Interviewer: The starting design is a nanobody against the ATP-dependent Clp protease adapter protein ClpS from a Chloroflexota bacterium.

Target: MVESDVRLEVNREEETSVETERELELVVGPATGDRGRVLLHNDDVTTMDFVVFVLRSVFELSGERAEDVMLAAHLRGIAYVATYPLEEAKYRVGQAHALARAEGFPLTLTIEPED

Starting nanobody: QVQLVESGGGLVQPGGSLRLSCAASGFTISSYSMGWYRQAPGKQRELVARFFRGGVKAYADSVKGRFTISGDNAKNTVYLQMNSLKPEDTAVYYCNANEMVPMSNPTKDEYWGQGTQVTVSS

Here is the predicted structure of the unmutated complex.
């Protein structure tokens, strides 16, 4: 487990030996909220130029939007970045964290379900 | 008092190579995030390559695998090695320095060189 507060959604599959009793009676409609809202957290170490770079390169924000998001995180402690299908959000957040860790930065993004 | 001076531009045939240099004075390049940008006529200035102090290097997709950014702290100089040049690489290339400022205290000191012309003629 990583010691930082950086947490990705962990897709843990636990194998279960109980199969048959869940078939028809447990069918629910399609999962709603298959989208994730990506949030940027402020910190005292990650440099602003790196944050803007990540927002533009990993999250494909325009330069103006990336600066607005970075400033919002500075002012409010947290800022909305973008919304993606949940698995895509996890992938992009993972890329951002990997770049940050390679640079020695504690940059943290989190995902909340849209629903 | 801060100065960034680019050199090494010129005219080159497609497929050729150039090495750009950016000599910095008034600050130590190891204390700044250094990068190269370019601007072709009628286009916006775009990132080419950037070197972060922790060792992360970033490249525009259009130059990945062909261009390499590097630095020499002893000479206080940043380089851009450009290989397999294409006519689309024709632009003025600018050196850029950003002060490394935490996002929790954003002040923006950003410096630019005057640029060096690279022309790749077919």
């Amino acid at each position: 487990m990583v010691e930082s507060d950086v947490r990705l959604e962990v897709n843990r599959e636990e194998e279960t030996s109980v199969e048959t009793e869940r078939e028809l009676e447990l069918v629910v409609g399609p999962a709603t909220g298959d989208r994730g809202r990506v949030l940027l957290h402020n910190d005292d170490v990650t440099t602003m130029d790196f944050v803007v770079f990540v927002l533009r390169s990993v999250f494909e924000l325009s330069g103006e939007r990336a600066e607005d998001v970075m400033l919002a995180a500075h002012l409010r402690g947290i800022a909305y970045v973008a919304t993606y299908p949940l698995e895509e959000a996890k992938y992009r957040v993972g890329q951002a964290h990997a770049l940050a860790r390679a640079e020695g930065f504690p940059l943290t993004l989190t995902i909340e379900p849209e629903d | 008092q801060v100065q960034l001076v680019e050199s090494g531009g010129g005219l080159v045939q497609p497929g050729g190579s150039l090495r750009l240099s950016c000599a910095a004075s008034g600050f130590t390049i190891s204390s700044y995030s250094m990068g190269w940008y370019r601007q072709a006529p009628g286009k916006q200035r775009e990132l080419v390559a950037r070197f972060f102090r922790g060792g992360v290097k970033a490249y525009a997709d259009s130059v990945k695998g062909r261009f390499t950014i590097s630095g020499d702290n002893a000479k206080n100089t940043v380089y851009l090695q450009m290989n397999s040049l294409k006519p689309e690489d024709t632009a003025v290339y600018y050196c850029n320095a950003n002060e490394m400022v935490p996002m929790s205290n954003p002040t923006k000191d950003e410096y630019w060189g005057q640029g060096t012309q690279v022309t790749v003629s077919s």

Numbering each chain sequentially, how does the binder sit?

Designer: Its CDR3 lies along target residues N42 to D49, with binder M103 reaching toward target V51 and M70. CDR2 meets the target's helical F50, F53 and E103. All structures and binding outcomes here are computed, and would need experiments to confirm them.

Interviewer: What happens with N105R and P106G in CDR3?

Designer: Binder N105 grazes target H74, while P106 rests against target M48 and H74. Predicted affinity is higher, and this candidate becomes the incumbent. Both new residues touch the target only lightly, and binder M103 leaves target L40. Glycine may let the loop relax, but the pair doesn't separate the effects.

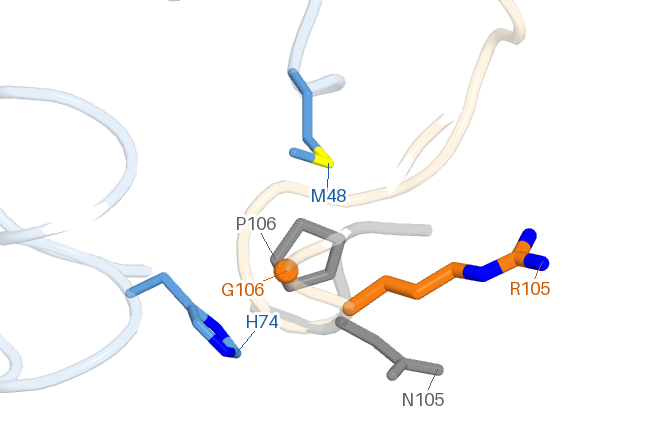
N105R and P106G near target M48 and H74, with old side chains gray, new ones orange and target residues blue. Only one of the repeated predictions is pictured each time, with dashes for its possible hydrogen bonds; the description keeps to bonds found in a majority of the models.

Interviewer: And M103I with G106L?

Designer: Binder M103 nestles against target N42, V51 and M70, its backbone hydrogen-bonding to T46 and H74. G106 skims target M48, L71 and H74. Predicted binding is far weaker, with no reliable placement. Branched isoleucine may fit poorly where flexible methionine does, or leucine may crowd the loop.

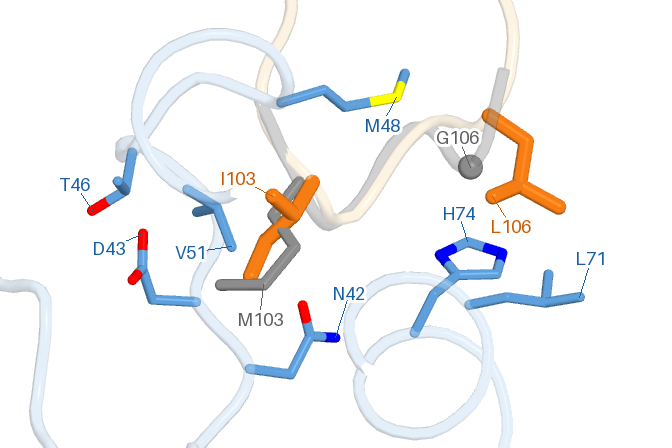
M103I and G106L among target N42, D43, T46, M48, V51, L71 and H74.

Interviewer: What about G106P with K108S?

Designer: Binder G106 makes only glancing contacts, whereas K108 lies against target M48 and D49 and forms a salt bridge with E67. This candidate has lower predicted affinity. Serine just brushes M48, and binder M103 trades target M70 for L40. The lost charge pair is a plausible cause, though the returning proline may contribute.

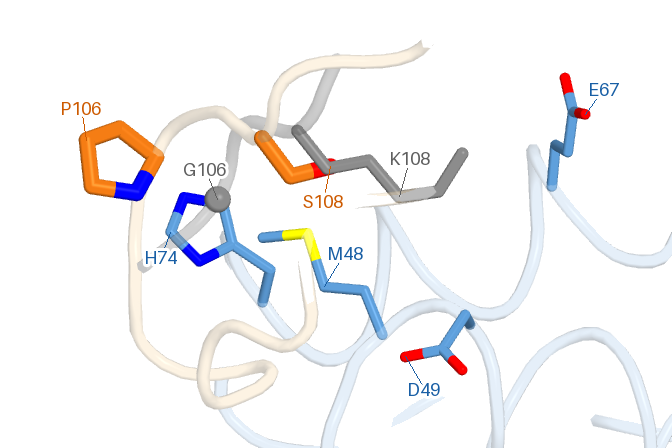
G106P and K108S beside target M48, D49, E67 and H74.

Interviewer: How do V101E and T107V fare?

Designer: Binder V101 packs against target M48 and bonds to it backbone to backbone, while T107 grazes it. The pair is predicted to be damaging, and the pose is uncertain. Glutamate's charge may be unwelcome beside that nonpolar methionine and the target's acidic D49, but neither swap appears alone.

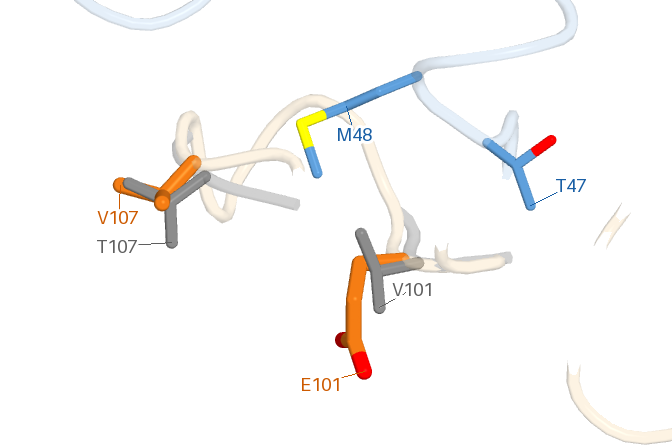
V101E and T107V with target T47 and M48.

Interviewer: What does A58F do in CDR2?

Designer: Binder A58 touches target F53. The swap is predicted to be tolerated, with essentially unchanged binding, so the incumbent stays. Phenylalanine keeps that contact, while binder R53 loses its backbone hydrogen bond to target E103. Extra bulk apparently brings no net benefit.

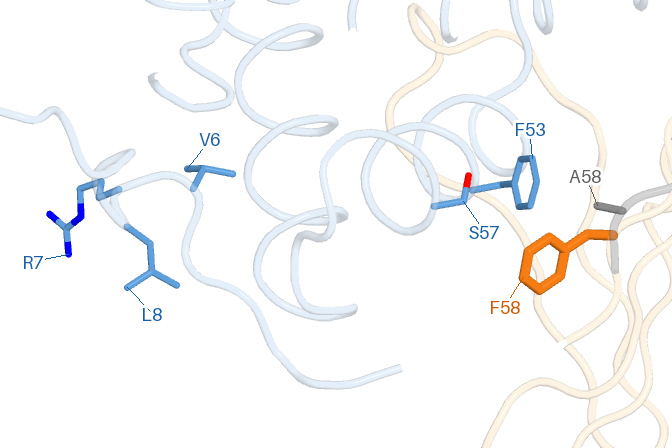
A58F with target V6, R7, L8, F53 and S57.

Interviewer: And K57T together with P102K?

Designer: In CDR2, K57 shares a backbone hydrogen bond with target E9, and in CDR3, P102 sits against target D44 and V45. Predicted binding is stronger, and both swaps join the incumbent. T57 only skims target E9 to N11, and K102 lies against D44. Binder M103 exchanges packing on target M70 for T46, and binder S104 loses its backbone pairing with target D43. Lysine may suit this acidic loop, although no salt bridge appears there and T57 could share the credit.

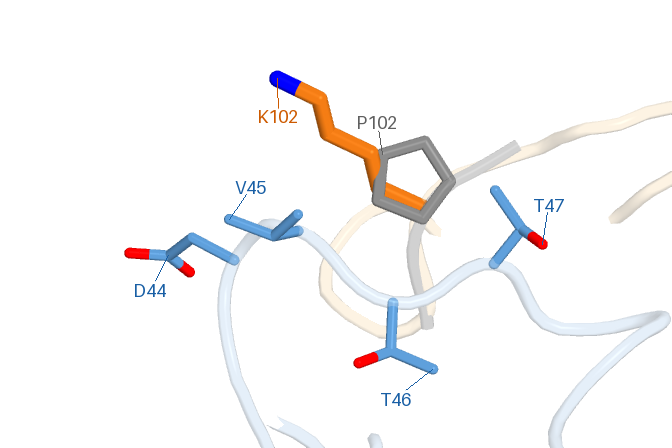
P102K beside target D44, V45, T46 and T47.

Interviewer: What comes of G55T?

Designer: The backbone of binder G55 hydrogen-bonds to target N11 and E103. Predicted affinity is much lower, and no dependable pose emerges. This part of CDR2 probably needs glycine's small size or its access to unusual backbone angles.

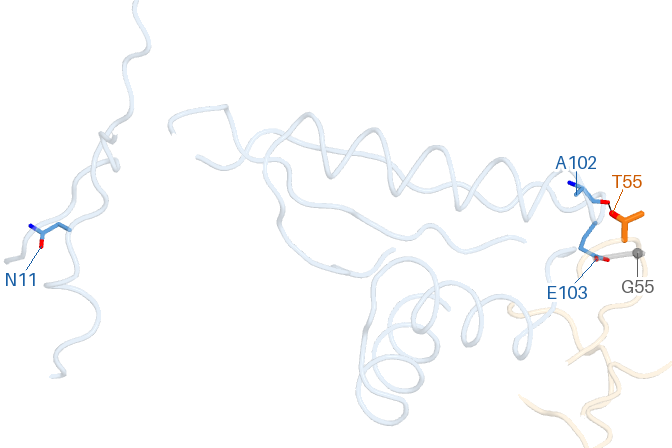
G55T near target N11, A102 and E103.

Interviewer: How about F52Y with G54N?

Designer: Binder F52 contacts target D49, F50, F53 and E103, and the G54 backbone bonds to E103. Together the swaps are predicted to be severely damaging, leaving the placement unresolved. Tyrosine might bury a polar hydroxyl among aromatic rings, or asparagine might disturb the turn.

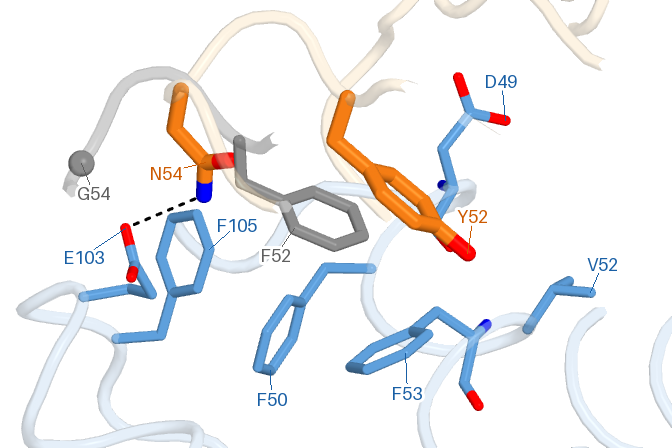
F52Y and G54N with target D49, F50, V52, F53, E103 and F105.

Interviewer: And N98W with G106V?

Designer: Binder N98 sits against target D49, and G106 lightly touches target M48 and H74. This candidate's predicted binding is much weaker. Without a trustworthy pose, I can only suspect that tryptophan is too large beside D49 or that valine restricts the loop.

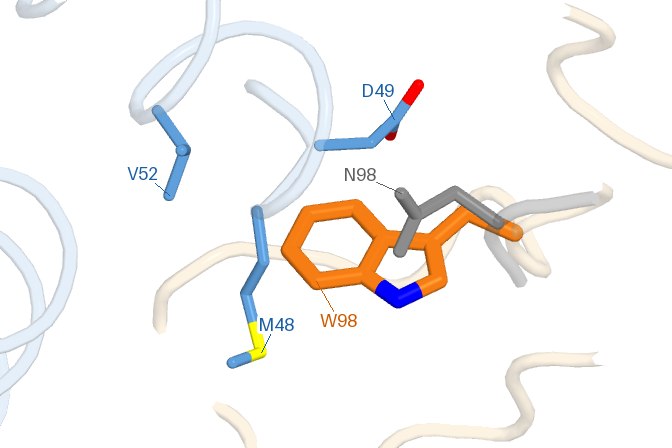
N98W near target M48, D49 and V52.

Interviewer: What does R105N, restoring the starting residue, do?

Designer: Binder R105 only brushes target H74. With asparagine, predicted affinity is higher, making this the incumbent. N105 touches H74 just as lightly, so the contacts don't explain the gain. It does suggest that P106G drove the earlier paired improvement, though the surrounding sequence now differs.

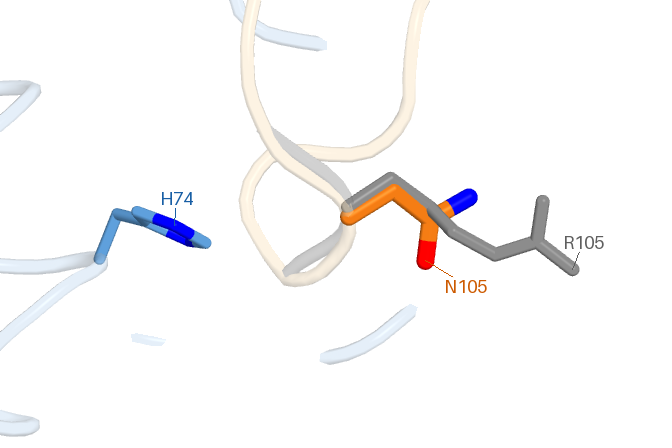
R105N beside target H74.

Interviewer: What about F52Y paired with Y59M?

Designer: Binder F52 lies against target F50, F53 and E103, while Y59 has no persistent target contact. Predicted affinity is far lower, with no convincing bound arrangement. Both candidates carrying F52Y fare badly, which casts suspicion on the hydroxyl without isolating it.

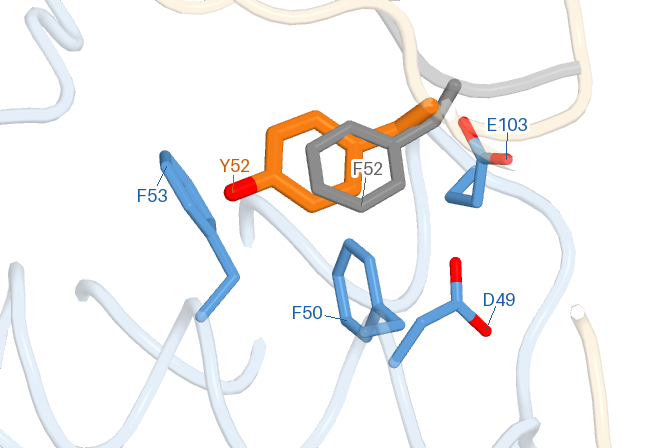
F52Y, with the variant laid onto the earlier design's pose, near target D49, F50, F53 and E103.

Interviewer: How do G55R and M100Y compare with the incumbent?

Designer: Binder G55 bonds through its backbone to target E103, and M100 rests on target T47. The combination is predicted to be very damaging. Yet R55 keeps that bond and adds backbone bonding to target N11. Y100 lies against target D49 instead of T47, and binder R53 loses its bond to E103. Replacing glycine may strain the turn, consistent with G55T, though M100Y could also cost something.

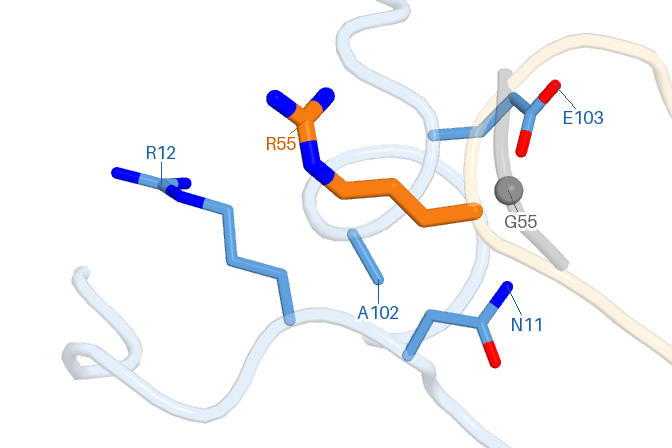
G55R, with the old binder laid onto the new pose, near target N11, R12, A102 and E103.

Interviewer: And N98A with V101I?

Designer: Binder N98 contacts target D49, and V101 both packs against and hydrogen-bonds to target M48. Predicted binding comes out far weaker. Alanine scarcely reaches D49, and isoleucine keeps the backbone bond but loses the packing. Alongside N98W and V101E, this hints that both positions need a close fit, although all these swaps have partners.

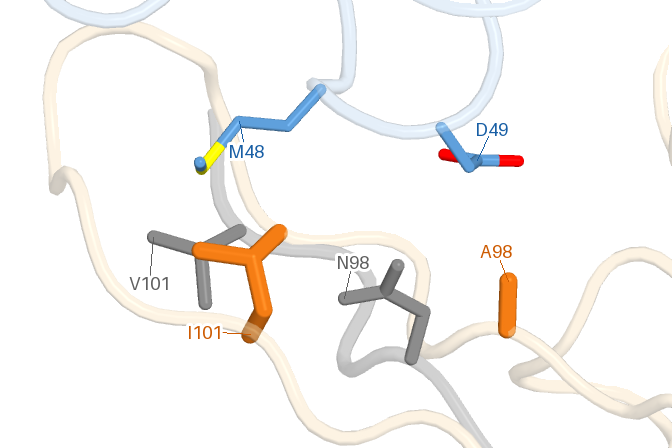
N98A and V101I beside target M48 and D49.

Interviewer: What happens with G54Y and K108N?

Designer: Binder G54 bonds to target E103, while K108 lies along target M48 and D49 and pairs with E67. The result is much lower predicted affinity. Tyrosine keeps the backbone bond and adds packing against target E103 and F105, and binder M103 regains target M70, but N108 retains only M48. The missing salt bridge, a strained turn, or both may outweigh the added contact.

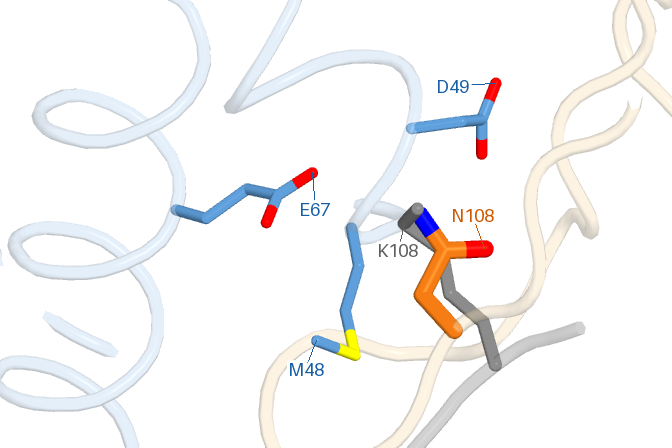
K108N with target M48, D49 and E67.

Interviewer: How about S33R with G106R?

Designer: In CDR1, S33 hydrogen-bonds to target D49, while binder G106 skims target M48 and H74. These swaps are predicted to be highly damaging, and the binder has no clear placement. Arginine could in principle pair with aspartate, but it may not fit in place of either small residue.

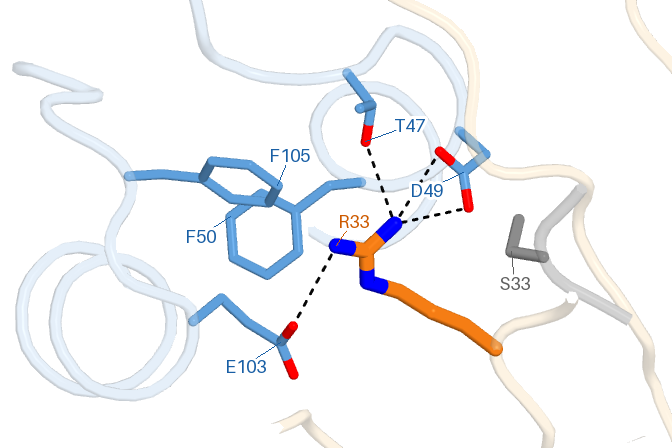
S33R among target T47, D49, F50, E103 and F105.

Interviewer: And E110T?

Designer: Binder E110 sits near target E67, one negative charge beside another. Predicted binding is far weaker with threonine. T110 makes no lasting target contact, binder framework residue L47 leaves target F53, and binder M103 loses its packing against target T46. Removing repulsion would ordinarily help, so the glutamate may support CDR3's shape, an inference the contacts cannot confirm.

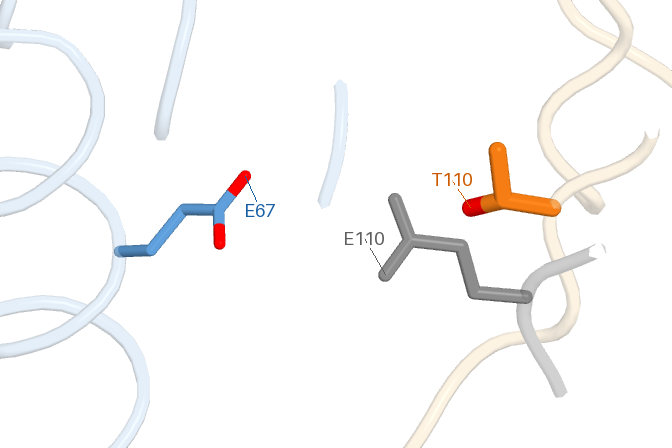
E110T near target E67.

Interviewer: Which candidate is best overall?

Designer: The incumbent carrying K57T, P102K and P106G, with asparagine back at 105. Its predicted affinity is far higher than the starting design's, and its interface is modelled with moderate confidence.

Final nanobody: QVQLVESGGGLVQPGGSLRLSCAASGFTISSYSMGWYRQAPGKQRELVARFFRGGVTAYADSVKGRFTISGDNAKNTVYLQMNSLKPEDTAVYYCNANEMVKMSNGTKDEYWGQGTQVTVSS

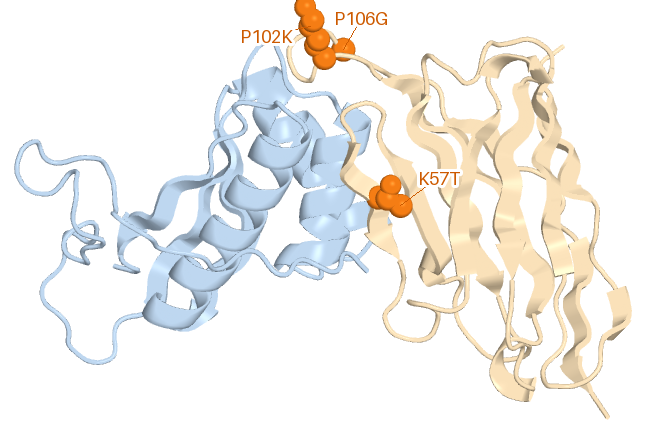
The whole final complex, with the target pale blue, the binder pale orange and side chains that differ from the start as orange spheres.

Interviewer: So what does this target want from a binder?

Designer: The predictions favor a CDR3 that pairs its backbone with target T46 and M48, using a compact nonpolar valine at 101 and a flexible methionine at 103. They favor lysines at binder 102 and 108, facing target D44 and E67, and small polar S33 and N98 beside target D49. In CDR2, they favor phenylalanine at 52 against target F50 and F53, with glycines at 54 and 55 presenting backbone to target E103.

They disfavor side chains at binder 54, 55 and 106, tyrosine at 52 and short neutral residues at 108, though most of that evidence comes from paired swaps. The clearest single-swap preferences are for keeping binder G55, N105 and E110, even though none makes an obviously helpful side-chain contact.